Minibinder designs against a Burkholderia IS110 family transposase

Target, an IS110 family transposase from Burkholderia (possibly a single domain): MVSRGRNHKSIASHEVRLLLGARSQLISMRTSLYNQIRGVLKTFGVVLPPGTRSTFERLVEECTPSTSLIRGVIGILLDSWRHIDGQVRETDRALQRIARASDVCRRLMTVPGVGVTTAVAFAAAVDNPERLRRVGDIGPYLGLTPKKYQSGEVDHNGGISKTGCRLTRHMLFEAASALILRHKRDCALRHWAQSLIPRIGLRKALVATARKLATLLLSMWRRGKEFNPG

Starting binder: MDEDESESEESRILLEFFKAMAKLFKESGILSDEEYSEMIELGEEFFSGSSEDEDDFFDFFGDYFDKFLKILDDYL

Folding the sequences together gives this model.
Amino acid sequence: MVSRGRNHKSIASHEVRLLLGARSQLISMRTSLYNQIRGVLKTFGVVLPPGTRSTFERLVEECTPSTSLIRGVIGILLDSWRHIDGQVRETDRALQRIARASDVCRRLMTVPGVGVTTAVAFAAAVDNPERLRRVGDIGPYLGLTPKKYQSGEVDHNGGISKTGCRLTRHMLFEAASALILRHKRDCALRHWAQSLIPRIGLRKALVATARKLATLLLSMWRRGKEFNPG
Amino acid sequence: MDEDESESEESRILLEFFKAMAKLFKESGILSDEEYSEMIELGEEFFSGSSEDEDDFFDFFGDYFDKFLKILDDYL
């Protein structure tokens, strides 16, 4: 890859966005297969409970009728599901390698709820931390501000595709959910996010938390700082 | 009071947040009433400590969350 000064980072960010897009497509296909298997079983009166990936295959095998046709159909779909799940895991390994090679991503991942995929997606979407005049512009830039509160004509996409913007927004929502539900470390950010839920409801709390995370991540990137749980 | 009671209280609070999320999925049309009930039972097992594979549970929950993300985009 030929470097053009600042554009070398821009080319690398494009390649990362392509990897994230492929991962998103594979996840969508995996979900479709999961739903199709459940739908086929339902036509035979079998309703599978929502299960984890480790339990899904067992439940399908245990609950599938013995007829040769239906067993064959489920087998084909399950084999496809398994293969695609393996491909998702391969993209996760590639993202991990990217994150380990990036000081920026390592710093971003110090935020509770922000893992490899969120950090890599955010970095690739922004590409240049000085792209926005103010850190507060990141919300509108990523489409995290409700349309009725957006002012004037603002270039919300500033050199990022609508697909790349959506992927990053979705990773930030995932990070917000993980902050609230999964991580056990006490911090002011987590308490703040949890305190919103009884006041404004879970949906609005997730959007507000994702917006806060985006602002925090951009600020940390510009300053070269790690998360202060403070 | 000791660490066991503190962890039990945190697990109860986290289960409440999980239930709120599952309810939102049902209200959004992602889960049927039956699927919602079974999701609640799965969450109660996980947050009570009966299931030990946290990553597997949250990865599965994440697949449902992907469907919800499309609905959440409409809010924006």

All structures and binding effects described here are computed, and it would take experiments to confirm them.

1. With F17E, D56E and Y75Q in the binder, predicted affinity decreases. In the starting design, Phe17 rests against target Ile180, Gln194 and Ile197, Asp56 hydrogen-bonds to target Thr52 and Ser54, and Tyr75 lies against target Arg203. The variant cannot be placed reliably, so its contacts are unknown, though a charge beside the isoleucines is one plausible cost. The starting design remains the incumbent, the best so far.

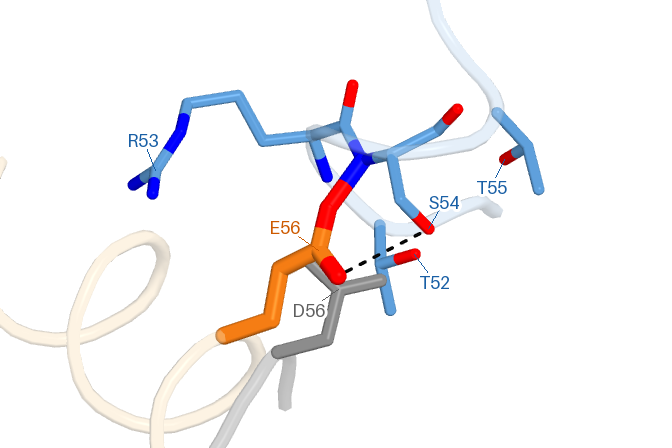
D56E near target Thr52, Arg53 and Ser54, with the old side chain gray, the new one orange and the target's residues blue. Each close-up shows one of several predicted models, with close polar atoms joined by dashes; the description keeps to bonds found in a majority of the models.

2. D56P alone is predicted to impair binding severely, and is dropped. No dependable model of this complex emerges. Proline cannot reproduce the aspartate's hydrogen bonds to target Thr52 and Ser54, including the Ser54 backbone, and it may also distort the binder's third helix.

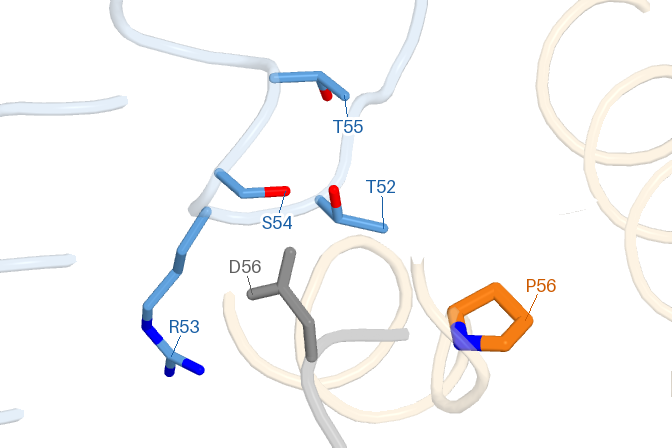
D56P, overlaid on the earlier design's pose, beside target Thr52, Arg53 and Ser54.

3. The design with E35Q, F68Y and L69A ranks far higher and becomes the incumbent. Gln35 hydrogen-bonds to target Asn35, whereas the glutamate had no stable partner. Tyr68 only grazes the target, as the phenylalanine did, and Ala69 keeps the contact with target His170 but loses Phe173 in this model. The added hydrogen bond and reduced bulk at 69 may both help, but their shares cannot be separated.

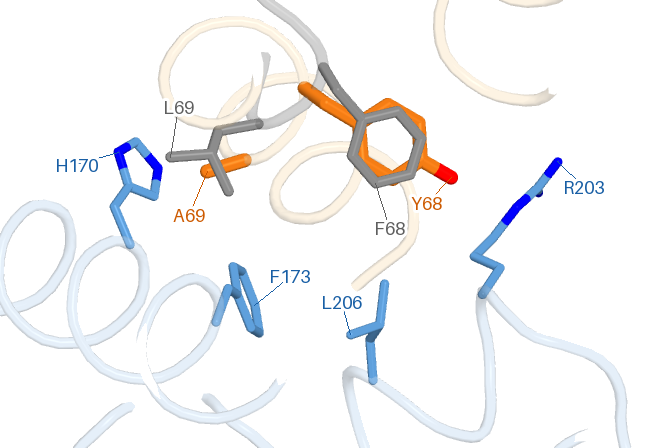
L69A and F68Y with target His170, Phe173, Arg203 and Leu206.

4. G62F leaves predicted affinity about the same and is not kept. The glycine scarcely reaches target Glu174, while the ring lies against Glu174, Ser177 and Ala178. Elsewhere, binder Asp56 fits closer to target Thr52, but binder Leu72 loses target Leu206. There seems to be room for a ring here, with no net reward for filling it.

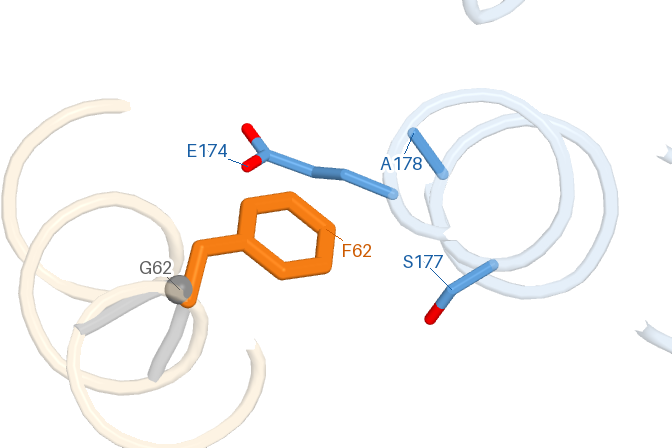
G62F with target Glu174, Ser177 and Ala178.

5. With Y75E, the modelled interaction gets stronger, and the replacement is carried forward. The tyrosine lay against target Arg203, Lys204 and Val207; the glutamate stays against Arg203 and forms a salt bridge with it. Charge pairing appears to suit this basic patch better than broad aromatic contact, even though binder Met21 loses touch with target Ser177 and Leu181.

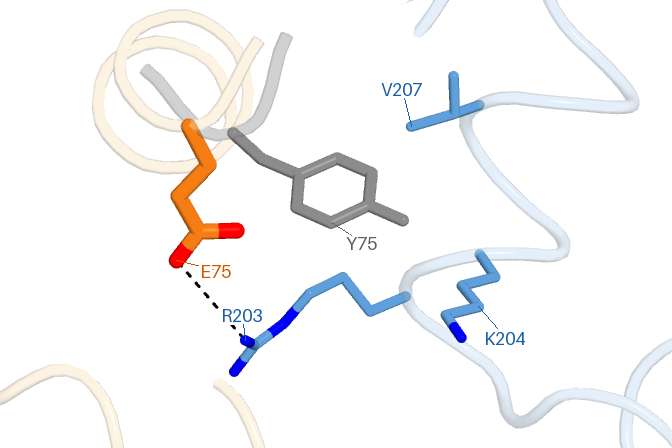
Y75E beside target Arg203, Lys204 and Val207.

6. Combining E10V, F60M and A69L sharply decreases predicted affinity, so the incumbent stays. Val10 gives up the glutamate's salt bridge to target Arg190. Met60 retains the phenylalanine's contacts with target Tyr34 and Thr52 and adds Arg53, while Leu69 touches target His170 and Phe173, as Ala69 now does in the incumbent. The missing charge pair, the lost ring or the restored bulk at 69 could each contribute.

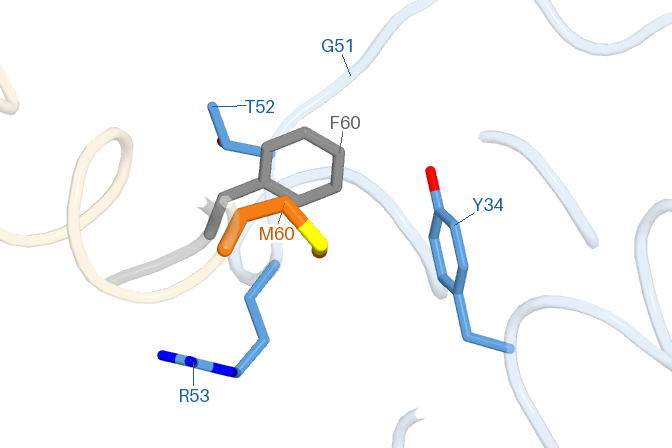
F60M with target Tyr34, Thr52 and Arg53.

7. The F17Y design ranks about level with the incumbent and is not adopted. Either ring sits against target Ile180, Gln194 and Ile197, which suggests that the shared aromatic surface does the work and the hydroxyl adds little.

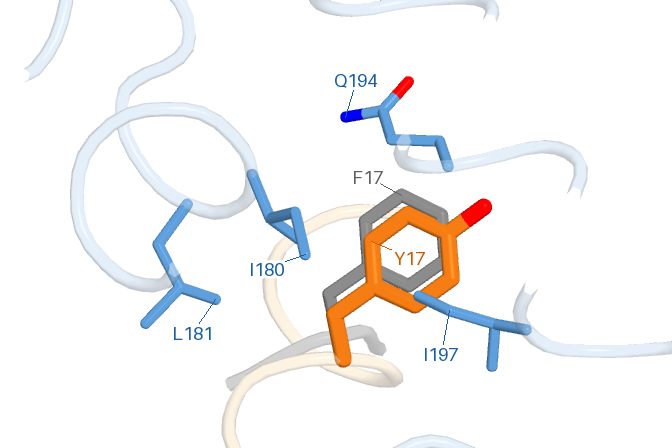
F17Y among target Ile180, Leu181, Gln194 and Ile197.

8. Together, F65M, D66M and Y68K make the modelled interaction much weaker, and none is kept. In the incumbent, Phe65 nestles among target Phe173, Glu174, Ser177 and Leu206, whereas Asp66 and Tyr68 only brush the target. Losing that ring is a reasonable suspect, but the replacements are not tested separately and the variant's position on the target is uncertain.

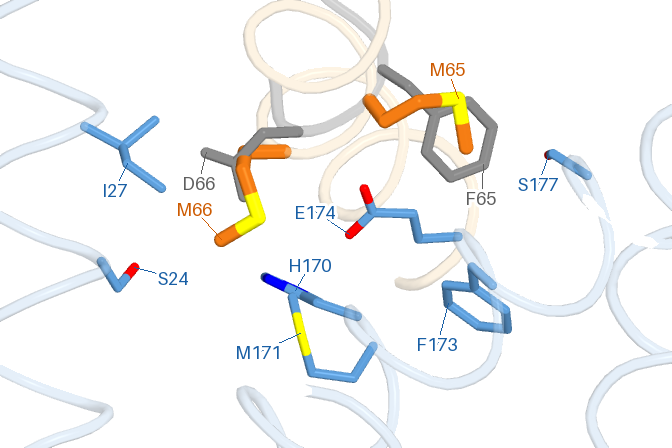
F65M and D66M near target Ile27, Phe173, Glu174 and Ser177.

9. E38K, E54M and D56N are predicted to impair binding greatly, leaving the incumbent in place. Each removes an engaged carboxylate: Glu38 pairs with target Arg38, Glu54 pairs with target Arg182, and Asp56 hydrogen-bonds to target Thr52 and Ser54. The new contacts cannot be modelled with confidence, but shedding negative charge and adding a lysine probably suits this arginine-rich surface poorly.

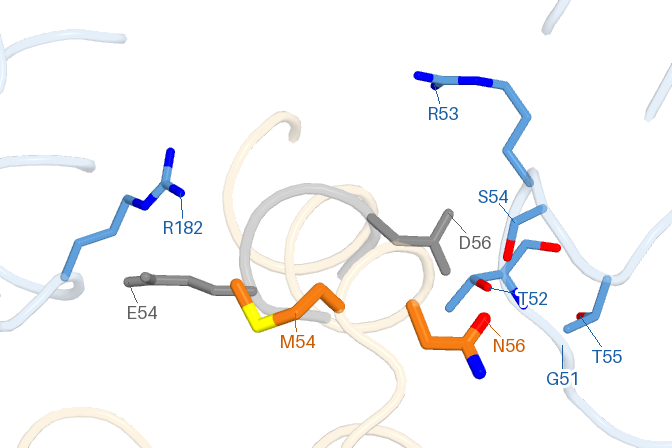
E54M and D56N, overlaid on the earlier design's pose, with target Thr52, Ser54 and Arg182.

10. The design carrying D59G, F65K and E75L ranks far lower and is set aside. Gly59 and Leu75 still touch target Arg53 and Arg203, respectively, but the salt bridges are gone. Lys65 leaves the phenylalanine's site around target Phe173 and lies against Met171, close to the like charge of target Arg23. Lost attraction, lost aromatic packing and new repulsion may all play a part.

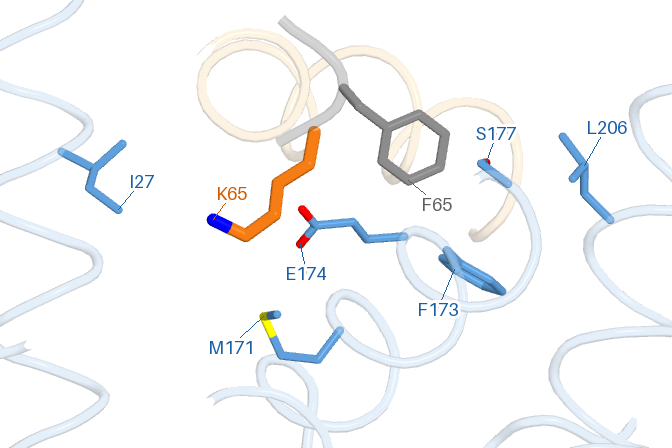
F65K with target Met171, Phe173, Glu174, Ser177 and Leu206.

11. With D56L alone, predicted affinity decreases steeply, so Asp56 is retained. Leucine makes only glancing contact with target Thr52 and Ser54, and its side chain cannot accept their hydrogen bonds. Since leucine is comfortable in a helix, this suggests that the earlier proline result also reflects lost polar contacts, whatever proline does to the backbone.

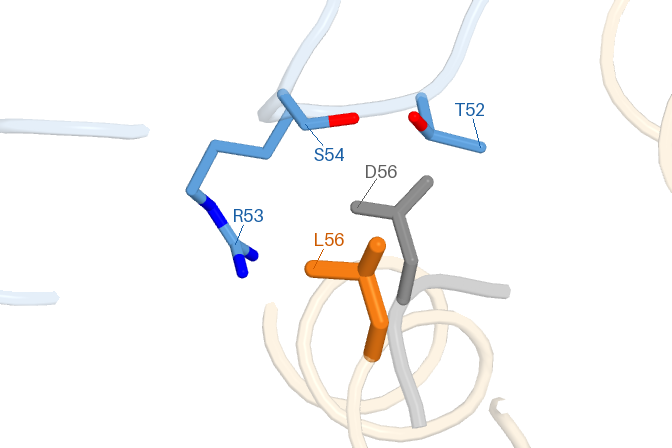
D56L beside target Thr52, Arg53 and Ser54.

12. E10Q, L14Q and L24D are predicted to improve binding, and this design becomes the incumbent. Gln10 trades the salt bridge with target Arg190 for hydrogen bonds to Arg190 and Gln194. Where Leu14 simply rested against target Leu181 and His183, Gln14 hydrogen-bonds to Lys184 and to the backbone of Ile180, Leu181 and His183. An amide can both donate and accept hydrogen bonds, which may suit the exposed backbone where this target helix ends. Asp24 exchanges the leucine's contact with target Leu202 for a salt bridge to Arg203. The gain belongs to the set, and comes despite binder Asp63 losing its salt bridge to target Arg53.

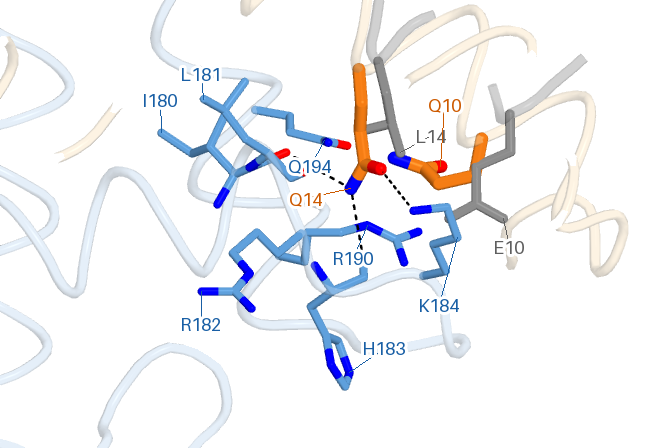
L14Q and E10Q with target Ile180, Leu181, His183, Lys184, Arg190 and Gln194.

13. After L76V, the modelled interaction is essentially unchanged, and the incumbent keeps its leucine. Valine at the binder's C-terminus preserves the contacts with target Leu144 and Val207 and adds Thr145, while binder Ala69 loses target Phe173. Either aliphatic side chain seems adequate here.

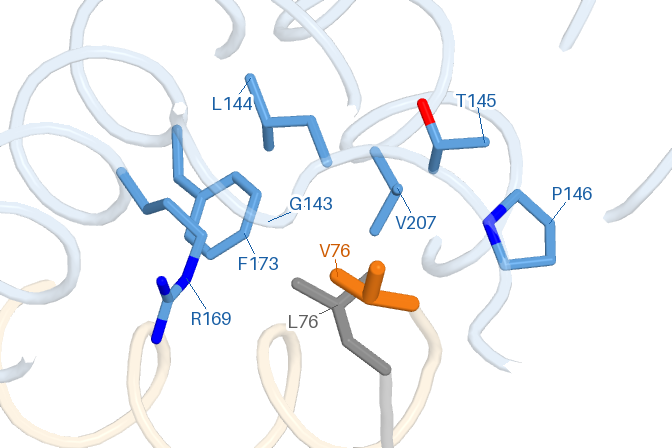
L76V near target Leu144, Thr145 and Val207.

14. M21I makes no clear difference to predicted affinity and is not carried forward. Methionine reaches target Ser177, Leu181, Leu202 and Leu206, whereas the shorter, branched isoleucine keeps only Leu181 and Leu202. Hydrophobic contact with those leucines may be all this position needs.

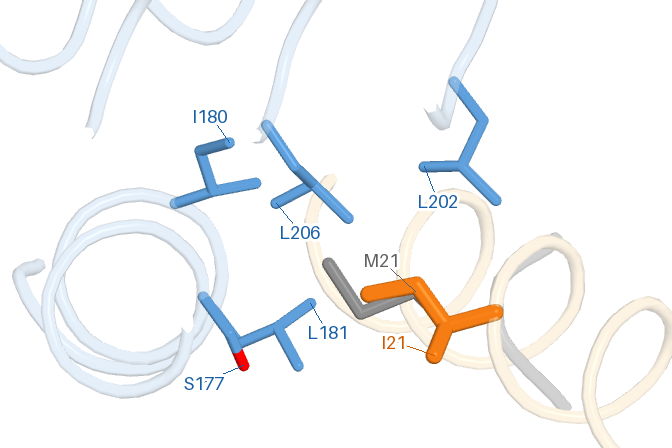
M21I among target Ser177, Leu181, Leu202 and Leu206.

15. With Q14L, F17Y and D59E, the design ranks far lower, and the incumbent stands. Leu14 forfeits the glutamine's hydrogen bonds, and nearby binder Gln10 no longer lies snugly against target Lys184 and Arg190. Tyr17 keeps target Ile197 but trades Ile180 and Gln194 for Pro198, while Glu59 touches target Arg53 without the aspartate's salt bridge. F17Y was neutral alone, which points toward the other replacements, although that test preceded the glutamines at 10 and 14.

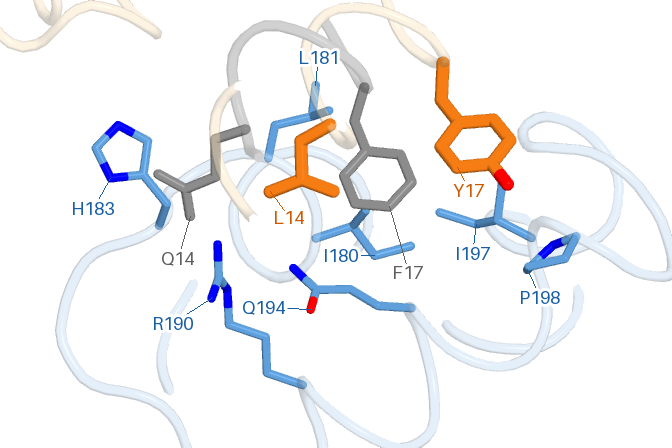
Q14L and F17Y with target Ile180, Leu181, Arg190, Gln194, Ile197 and Pro198.

The best design overall is design 12, which ranks far higher than the start and carries E10Q, L14Q, L24D, E35Q, F68Y, L69A and Y75E.

Final binder: MDEDESESEQSRIQLEFFKAMAKDFKESGILSDEQYSEMIELGEEFFSGSSEDEDDFFDFFGDYFDKYAKILDDEL

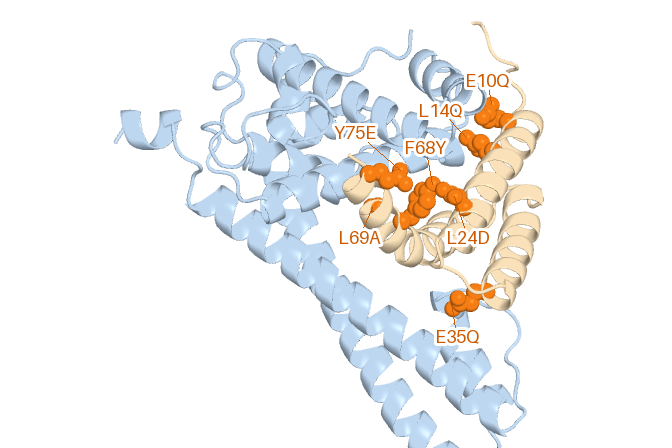
The whole final complex, with the target pale blue, the binder pale orange and the side chains that differ from the start as orange spheres.

Against this target, the predictions favor acidic and hydrogen-bonding side chains around a hydrophobic center. Single replacements give the clearest evidence: the binder does best with aspartate at 56, facing target Thr52 and Ser54, and with glutamate rather than tyrosine at 75, facing target Arg203. Combined replacements suggest, less firmly, keeping binder Glu38, Glu54 and Asp59 opposite target Arg38, Arg182 and Arg53. They also support glutamines at binder positions 10, 14 and 35, aspartate at 24 and a small residue at 69.

For hydrophobic contact, the favored designs have an aromatic ring at 17 against target Ile180 and Ile197, and phenylalanines at 60 and 65 against target Tyr34 and Phe173, though neither of those phenylalanines is tested alone. Methionine or isoleucine serves at binder position 21 and leucine or valine at 76, while a ring at 62 brings no predicted gain. The predictions argue most directly against proline or leucine at 56, and more tentatively against charges at 17 or 65 and against replacing arginine-paired acids with nonpolar or basic residues.